Edits to a minibinder against an IclR-ED domain

A phenylalanine in a loop close to an arginine and a glutamate marks one side of the binding site studied here, which also takes in a loop rich in valine, leucine and proline. The target was an IclR-ED domain-containing protein from an unclassified Curtobacterium, and the binder was a helical protein of 84 residues. All structures and changes in binding were predicted by computation, and none was measured at the bench.

Target sequence: MALDSGRLLRVAATSPVLSRNIVQLACLDGIGVRYVDEHLGREPFASTARPGHVRPAGSTAIGLAALSGLDPDAASAVIAALPAADVEHATAAVPEARQRGYAIDPGRVHPSVFGVAVPVTGHPGFALGVPLVEVLPHAWRVEARRYQEVVAALRAAVSVVTAAPV

Starting binder sequence: GVDQEKVTGVSRKKFDSPILYLATLVHKFAKEYPGSKDIQDLLQEYGERFEEIREEDYSSEEFNELTDEFIEEFLEAKQEEAAQ

Predicted starting complex, target first:
């Protein structure tokens, strides 16, 4: 079953938590992730990745989430090929993301942006994510509870679109 | 009035997102003034106010007005610290 990216983003856009945010769909492309579709939300910003862009898989929340959806051996092969700066991080972060069902980036890519992403169930290598702008950098622990709502909303959108037919 | 770029050290024109500009300022000031209770309190106060208006159906004008207020208060706090 092919992933209906348009429907996925439209479902995400109806979420009270997600509708105001940028929501991004990406898939693994070698050691990177290629962005394939988006919902711009209320507060889009130019420095975010756009459809057609490729970003490192090992340092982005969406890339780590995408890797977490692969079979462990396949994920290990991609991790081994990452730039040296990302190998140690991804080696720890990908199993963690697999276990809990989501990945985060608390400012590793951009100090003002908190990345949250989930793998797309049933579509290995695809992930759905949100780049949250953080306006309270020393209060990130306070904002951490808000990313749990984002995780839940992302999972809900994925579940609606990927639900098995009768 | 105030030349915001000279006060903040960040060009507002480089940002197409008011919220990313603000987040950039907050992160920058937090790092530059880690020992200033007054500036840290200011960052917390305005960060909370910005989060409150983000939860509502706010306008770009409301956001920009609050950002302008924040920059003015930062200048005052910075000047008071320099006078001590």

In the starting model, the binder's Asp16 and Ser17 lay against that phenylalanine, Phe45. Its second helix presented Ile19, Leu20, Leu22 and Val26 to a largely nonpolar surface including the target's Phe45, Val133, Val135 and Pro137. Further along the binder, Glu51, Arg54 and Tyr58 made polar contacts with the target's Arg146, Glu43 and Arg42. Each trial was built on and compared with the current lead, initially this design.

The first trial, glutamate in place of Ala23, was strongly disfavored by the calculation. This alanine in the second helix had only grazed the target's Ser112, Val133, Glu134 and Val135, and the variant could not be placed with confidence. A longer, negative side chain probably lacked room there and may have been repelled by Glu134.

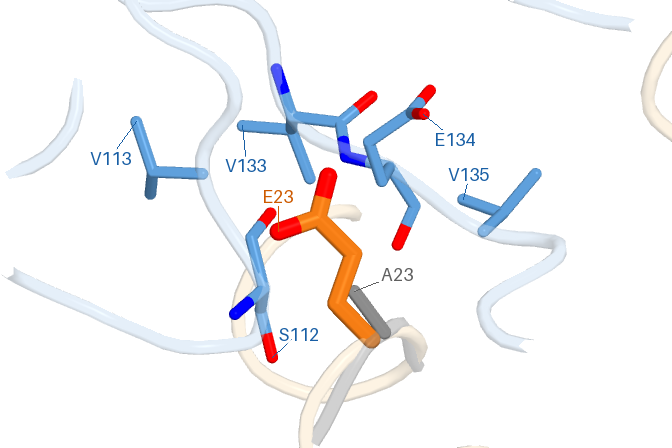
Glutamate in place of Ala23 near the target's Ser112, Val133, Glu134 and Val135, with the designs superimposed, the old side chain gray, the new one orange and target residues blue. The close-ups each come from a single predicted structure, whose polar contacts are dashed; a bond that most other predictions lack is treated as absent in the text.

The calculation disfavored glutamate in place of Leu20. The leucine had rested on the target's Phe45 and Val133. Glutamate still reached Phe45 and formed a hydrogen bond to the target's Ser47, but it left Val133, and the salt bridge from the binder's Arg54 to the target's Glu43 disappeared. The new bond apparently did not repay the cost of putting a charge on a hydrophobic patch.

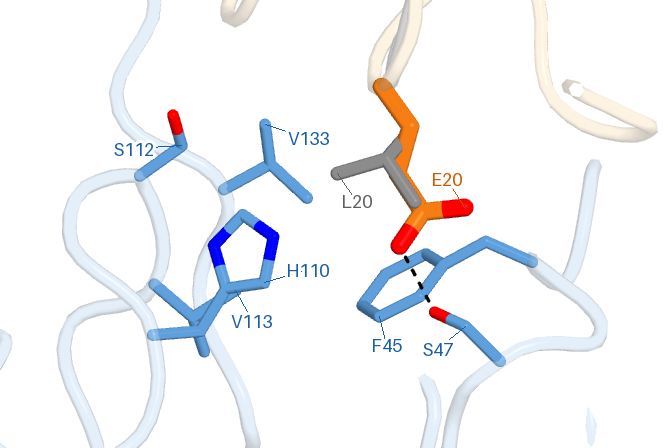
Glutamate in place of Leu20, with the target's Phe45, Ser47 and Val133.

Aspartate in place of Val26 was heavily disfavored. The valine had packed against the target's Val135 and Pro137, and no reliable complex emerged after the edit. Neither side chain can hydrogen-bond to a carboxylate, so covering them with aspartate would be expected to strip water from a charge without compensation.

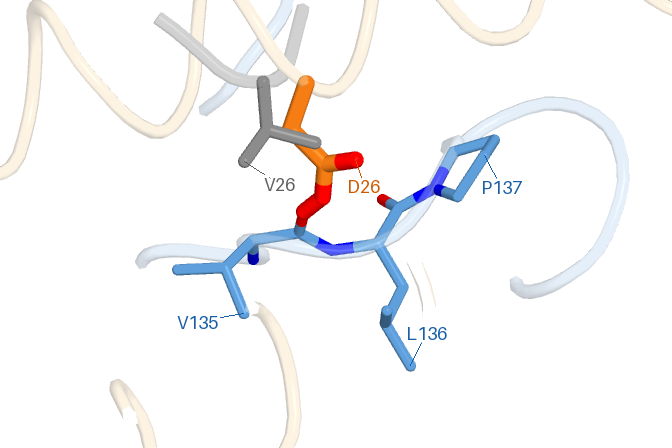
Aspartate in place of Val26, with the target's Val135, Leu136 and Pro137.

Asparagine in place of Asp16, combined with serine in place of Tyr58, was disfavored. Both positions lay in binder loops. Asp16 had touched the target's Phe45 and Ala46 and bonded to the backbone of the latter, while Tyr58 had lain on Arg42 and hydrogen-bonded to it and to Glu43. Serine could hardly match the ring's reach, but the variant's placement was uncertain and the effects of the two edits could not be separated.

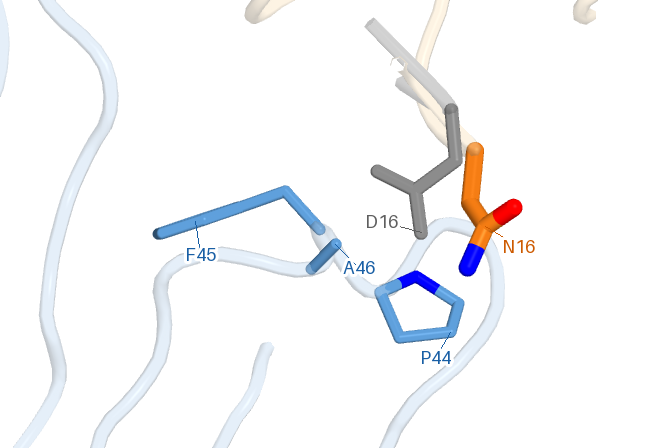
Asparagine in place of Asp16, with the target's Pro44, Phe45 and Ala46.

With threonine in place of Ser17, the calculation was essentially indifferent. The serine had packed on the target's Phe45, whereas threonine only brushed Pro44 and Phe45. Close packing by this loop residue therefore seemed dispensable, and the serine was kept.

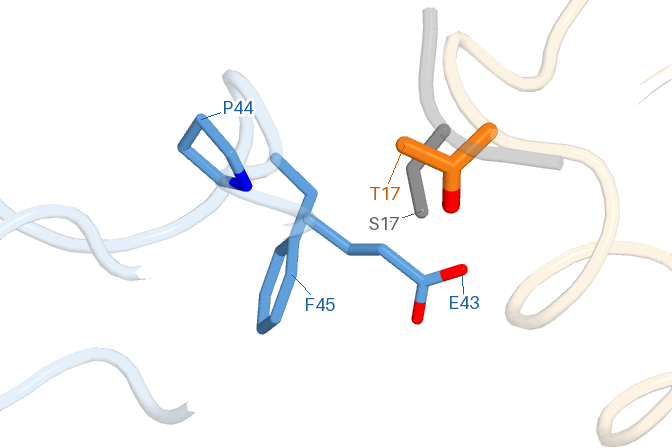
Threonine in place of Ser17, beside the target's Glu43, Pro44 and Phe45.

Alanine in place of Glu51 was sharply disfavored. From the third helix, the glutamate had leaned on the target's Val135 and formed a salt bridge with Arg146. A methyl group offers neither the length nor the charge, which may explain why the binder no longer settled into a well-defined position.

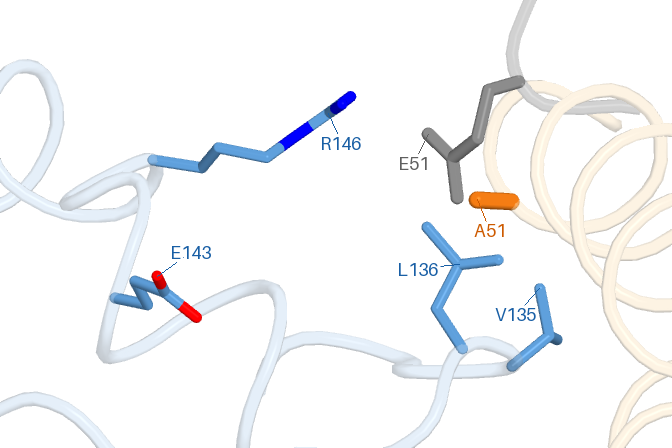
Alanine in place of Glu51, with the target's Val135, Leu136 and Arg146.

The next trial paired valine in place of Leu20 with glycine in place of Ala23, and the calculation disfavored it. Valine retained the contact with the target's Phe45 but fell short of Val133, which glycine no longer grazed either. Shrinking both residues probably loosened the packing, and glycine can also destabilize a helix, although neither edit was tested alone.

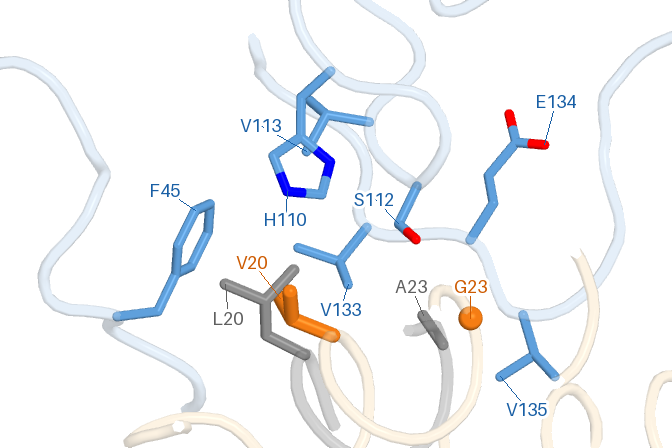
Valine in place of Leu20 and glycine in place of Ala23, with the target's Phe45, Ser112, Val133 and Val135.

Serine in place of Glu56 was favored by the calculation and entered the current lead. The backbone of this loop glutamate had hydrogen-bonded to the target's Arg42, which the serine scarcely met. Elsewhere, the binder's Glu51 gained packing against the target's Leu136. The loop may have let the adjoining helix sit differently, but the contacts gave no clear explanation.

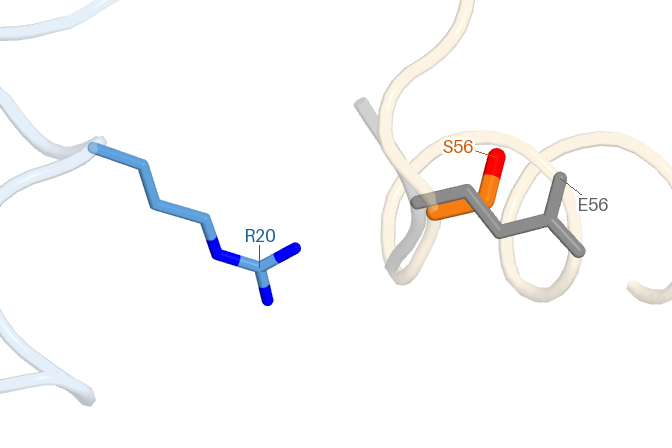
Serine in place of Glu56, shown with the target's Arg20.

Asparagine in place of Glu51 was disfavored. In the current lead, the glutamate packed on the target's Val135 and Leu136 and paired with Arg146, despite lying near the like charge of Glu134. Asparagine made only glancing contact with the two nonpolar residues and lost the salt bridge. As with alanine, a shorter, neutral side chain appeared inadequate, though length and charge could not be told apart.

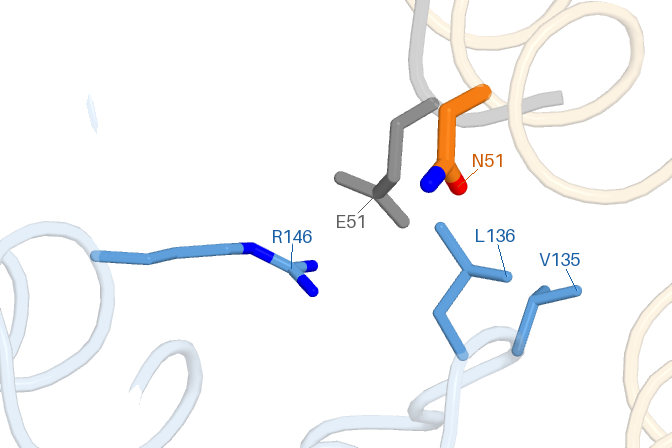
Asparagine in place of Glu51, with the target's Val135, Leu136 and Arg146.

Asparagine in place of Ile19, together with tryptophan in place of Glu48, was strongly disfavored. The isoleucine had packed against the target's Glu43 and Val133, while asparagine made only a hydrogen bond to Glu43. Tryptophan, like the glutamate before it, merely skimmed the target's Leu136, and the binder's Glu51 came away from Val135. Lost hydrophobic packing was a plausible cause, but either edit could have contributed.

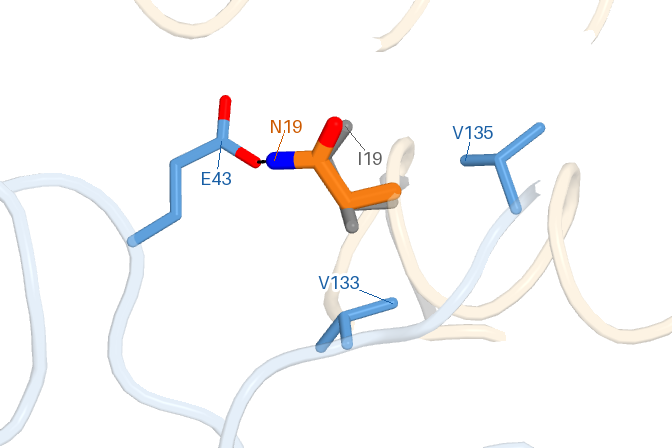
Asparagine in place of Ile19, with the target's Glu43, Val133 and Val135.

The calculation weighed heavily against arginine in place of Ala23. The alanine's backbone had been hydrogen-bonded to the target's Ser112, and the variant yielded no dependable arrangement. Since long side chains of both charges had now fared badly, crowding where the helix closely approached the target seemed a likelier explanation than the sign of the charge.

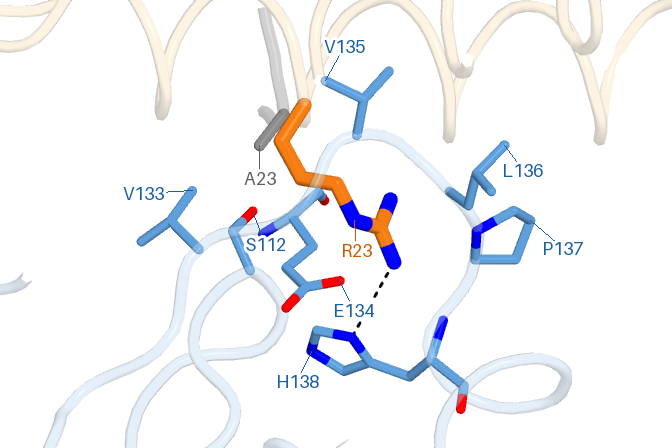
Arginine in place of Ala23, with the target's Ser112, Val133, Glu134 and Val135.

Proline in place of Ser17, with asparagine in place of Gly47, was also strongly disfavored. The serine had lain against the target's Phe45, and the glycine, in the third helix, had lightly touched Val135 and Leu136. Proline may have constrained the loop, or asparagine may have crowded the target, but the model was too uncertain to decide.

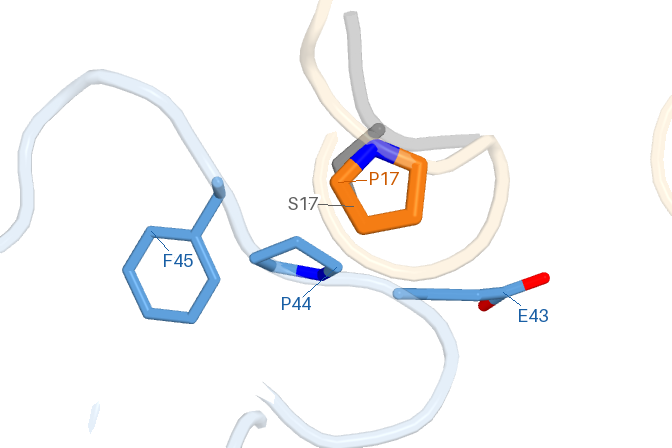
Proline in place of Ser17, with the target's Glu43, Pro44 and Phe45.

The calculation favored leucine in place of His27, and the edit was carried forward. In the current lead, this second-helix histidine had packed on the target's Trp140. Leucine kept that contact and added Pro111, and the binder's Val26 and Ala30 also came to rest on Trp140. A nonpolar side chain probably suited the two rings better, even though the binder's Leu20 drew away from the target's Val133.

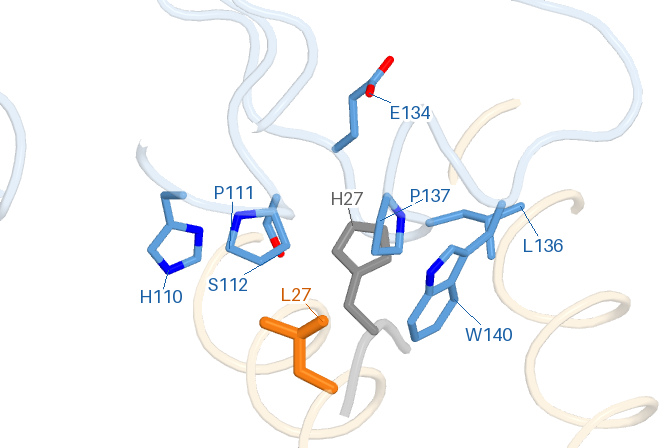
Leucine in place of His27, with the target's Pro111, Pro137 and Trp140.

Tyrosine in place of Thr24 was strongly disfavored. The threonine, also in the second helix, had no persistent contact with the target, yet the variant could not be positioned reliably. The contacts did not account for this result.

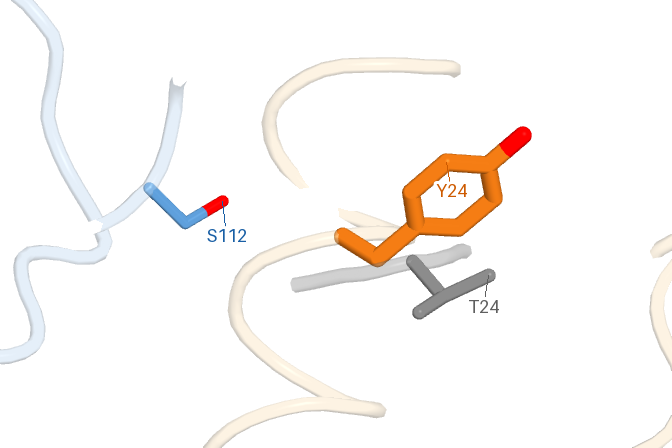
Tyrosine in place of Thr24, near the target's Ser112.

Alanine in place of Ser60 and phenylalanine in place of Lys78 were together favored, and both joined the current lead. Neither original residue, both in the fourth helix, had steadily touched the target. Alanine now packed on the target's Arg42, while phenylalanine remained without a stable contact. The binder's Leu20 returned to Val133, its Val26 and Leu43 met Pro137, and its packing on Trp140 was lost. Alanine offered the more direct explanation, but an indirect effect of phenylalanine could not be excluded.

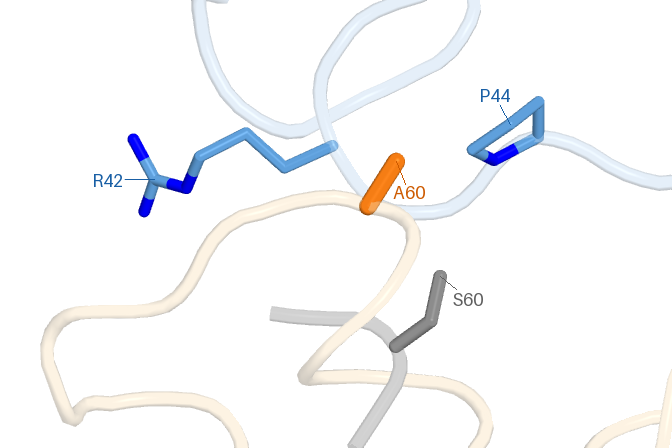
Alanine in place of Ser60, with the target's Arg42 and Pro44 and the two designs superimposed.

Tyrosine in place of Thr24, tried again on this new lead, was neither favored nor disfavored and was not retained. Threonine and tyrosine each just grazed the target's Ser112. The earlier penalty thus seemed to depend on the rest of the binder, and did not amount to a general rule against large residues here.

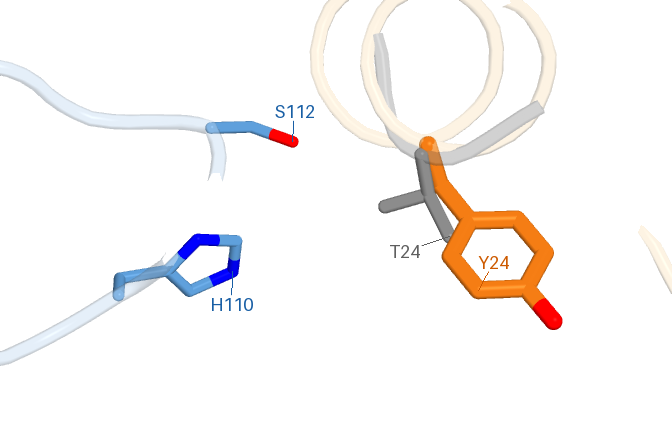
Tyrosine in place of Thr24, with the target's His110 and Ser112.

The best design overall carried Leu27, Ser56, Ala60 and Phe78. It was strongly favored over the starting binder, and its interface was predicted with confidence.

Final binder sequence: GVDQEKVTGVSRKKFDSPILYLATLVLKFAKEYPGSKDIQDLLQEYGERFEEIRESDYSAEEFNELTDEFIEEFLEAFQEEAAQ

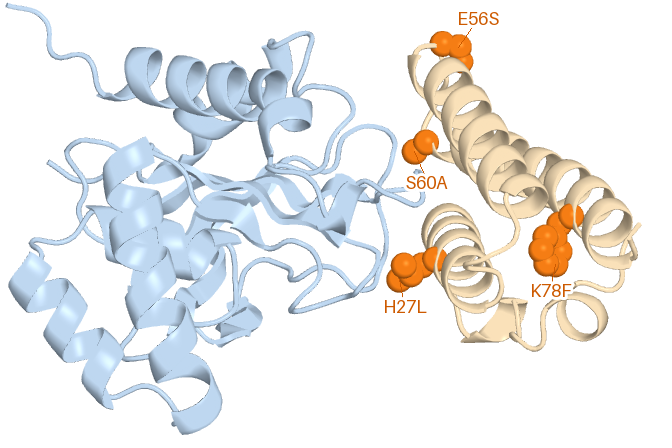
The final complex, with the target pale blue, the binder pale orange and side chains that differ from the start as orange spheres.

Overall, the predictions favored hydrophobic cover for the target's Phe45, Val133, Val135, Pro137 and Pro111. The binder supplied it through Ile19, Leu20, Leu22, Val26 and Leu27, aided by Leu43 and Phe50, with a small alanine at position 23. Glutamate was preferred at position 51, although its salt bridge was absent from the final model and only its packing on Val135 remained. Around the target's Arg42 and Glu43, the favored design offered Arg54 for a salt bridge, Tyr58 for packing and hydrogen bonds, Ala60 and Phe63 for nonpolar contact, and a small serine at nearby position 56. The predictions argued against carboxylates at binder positions 20 and 26, long charged side chains at 23 and short neutral ones at 51, and against trading hydrophobic packing for an isolated hydrogen bond.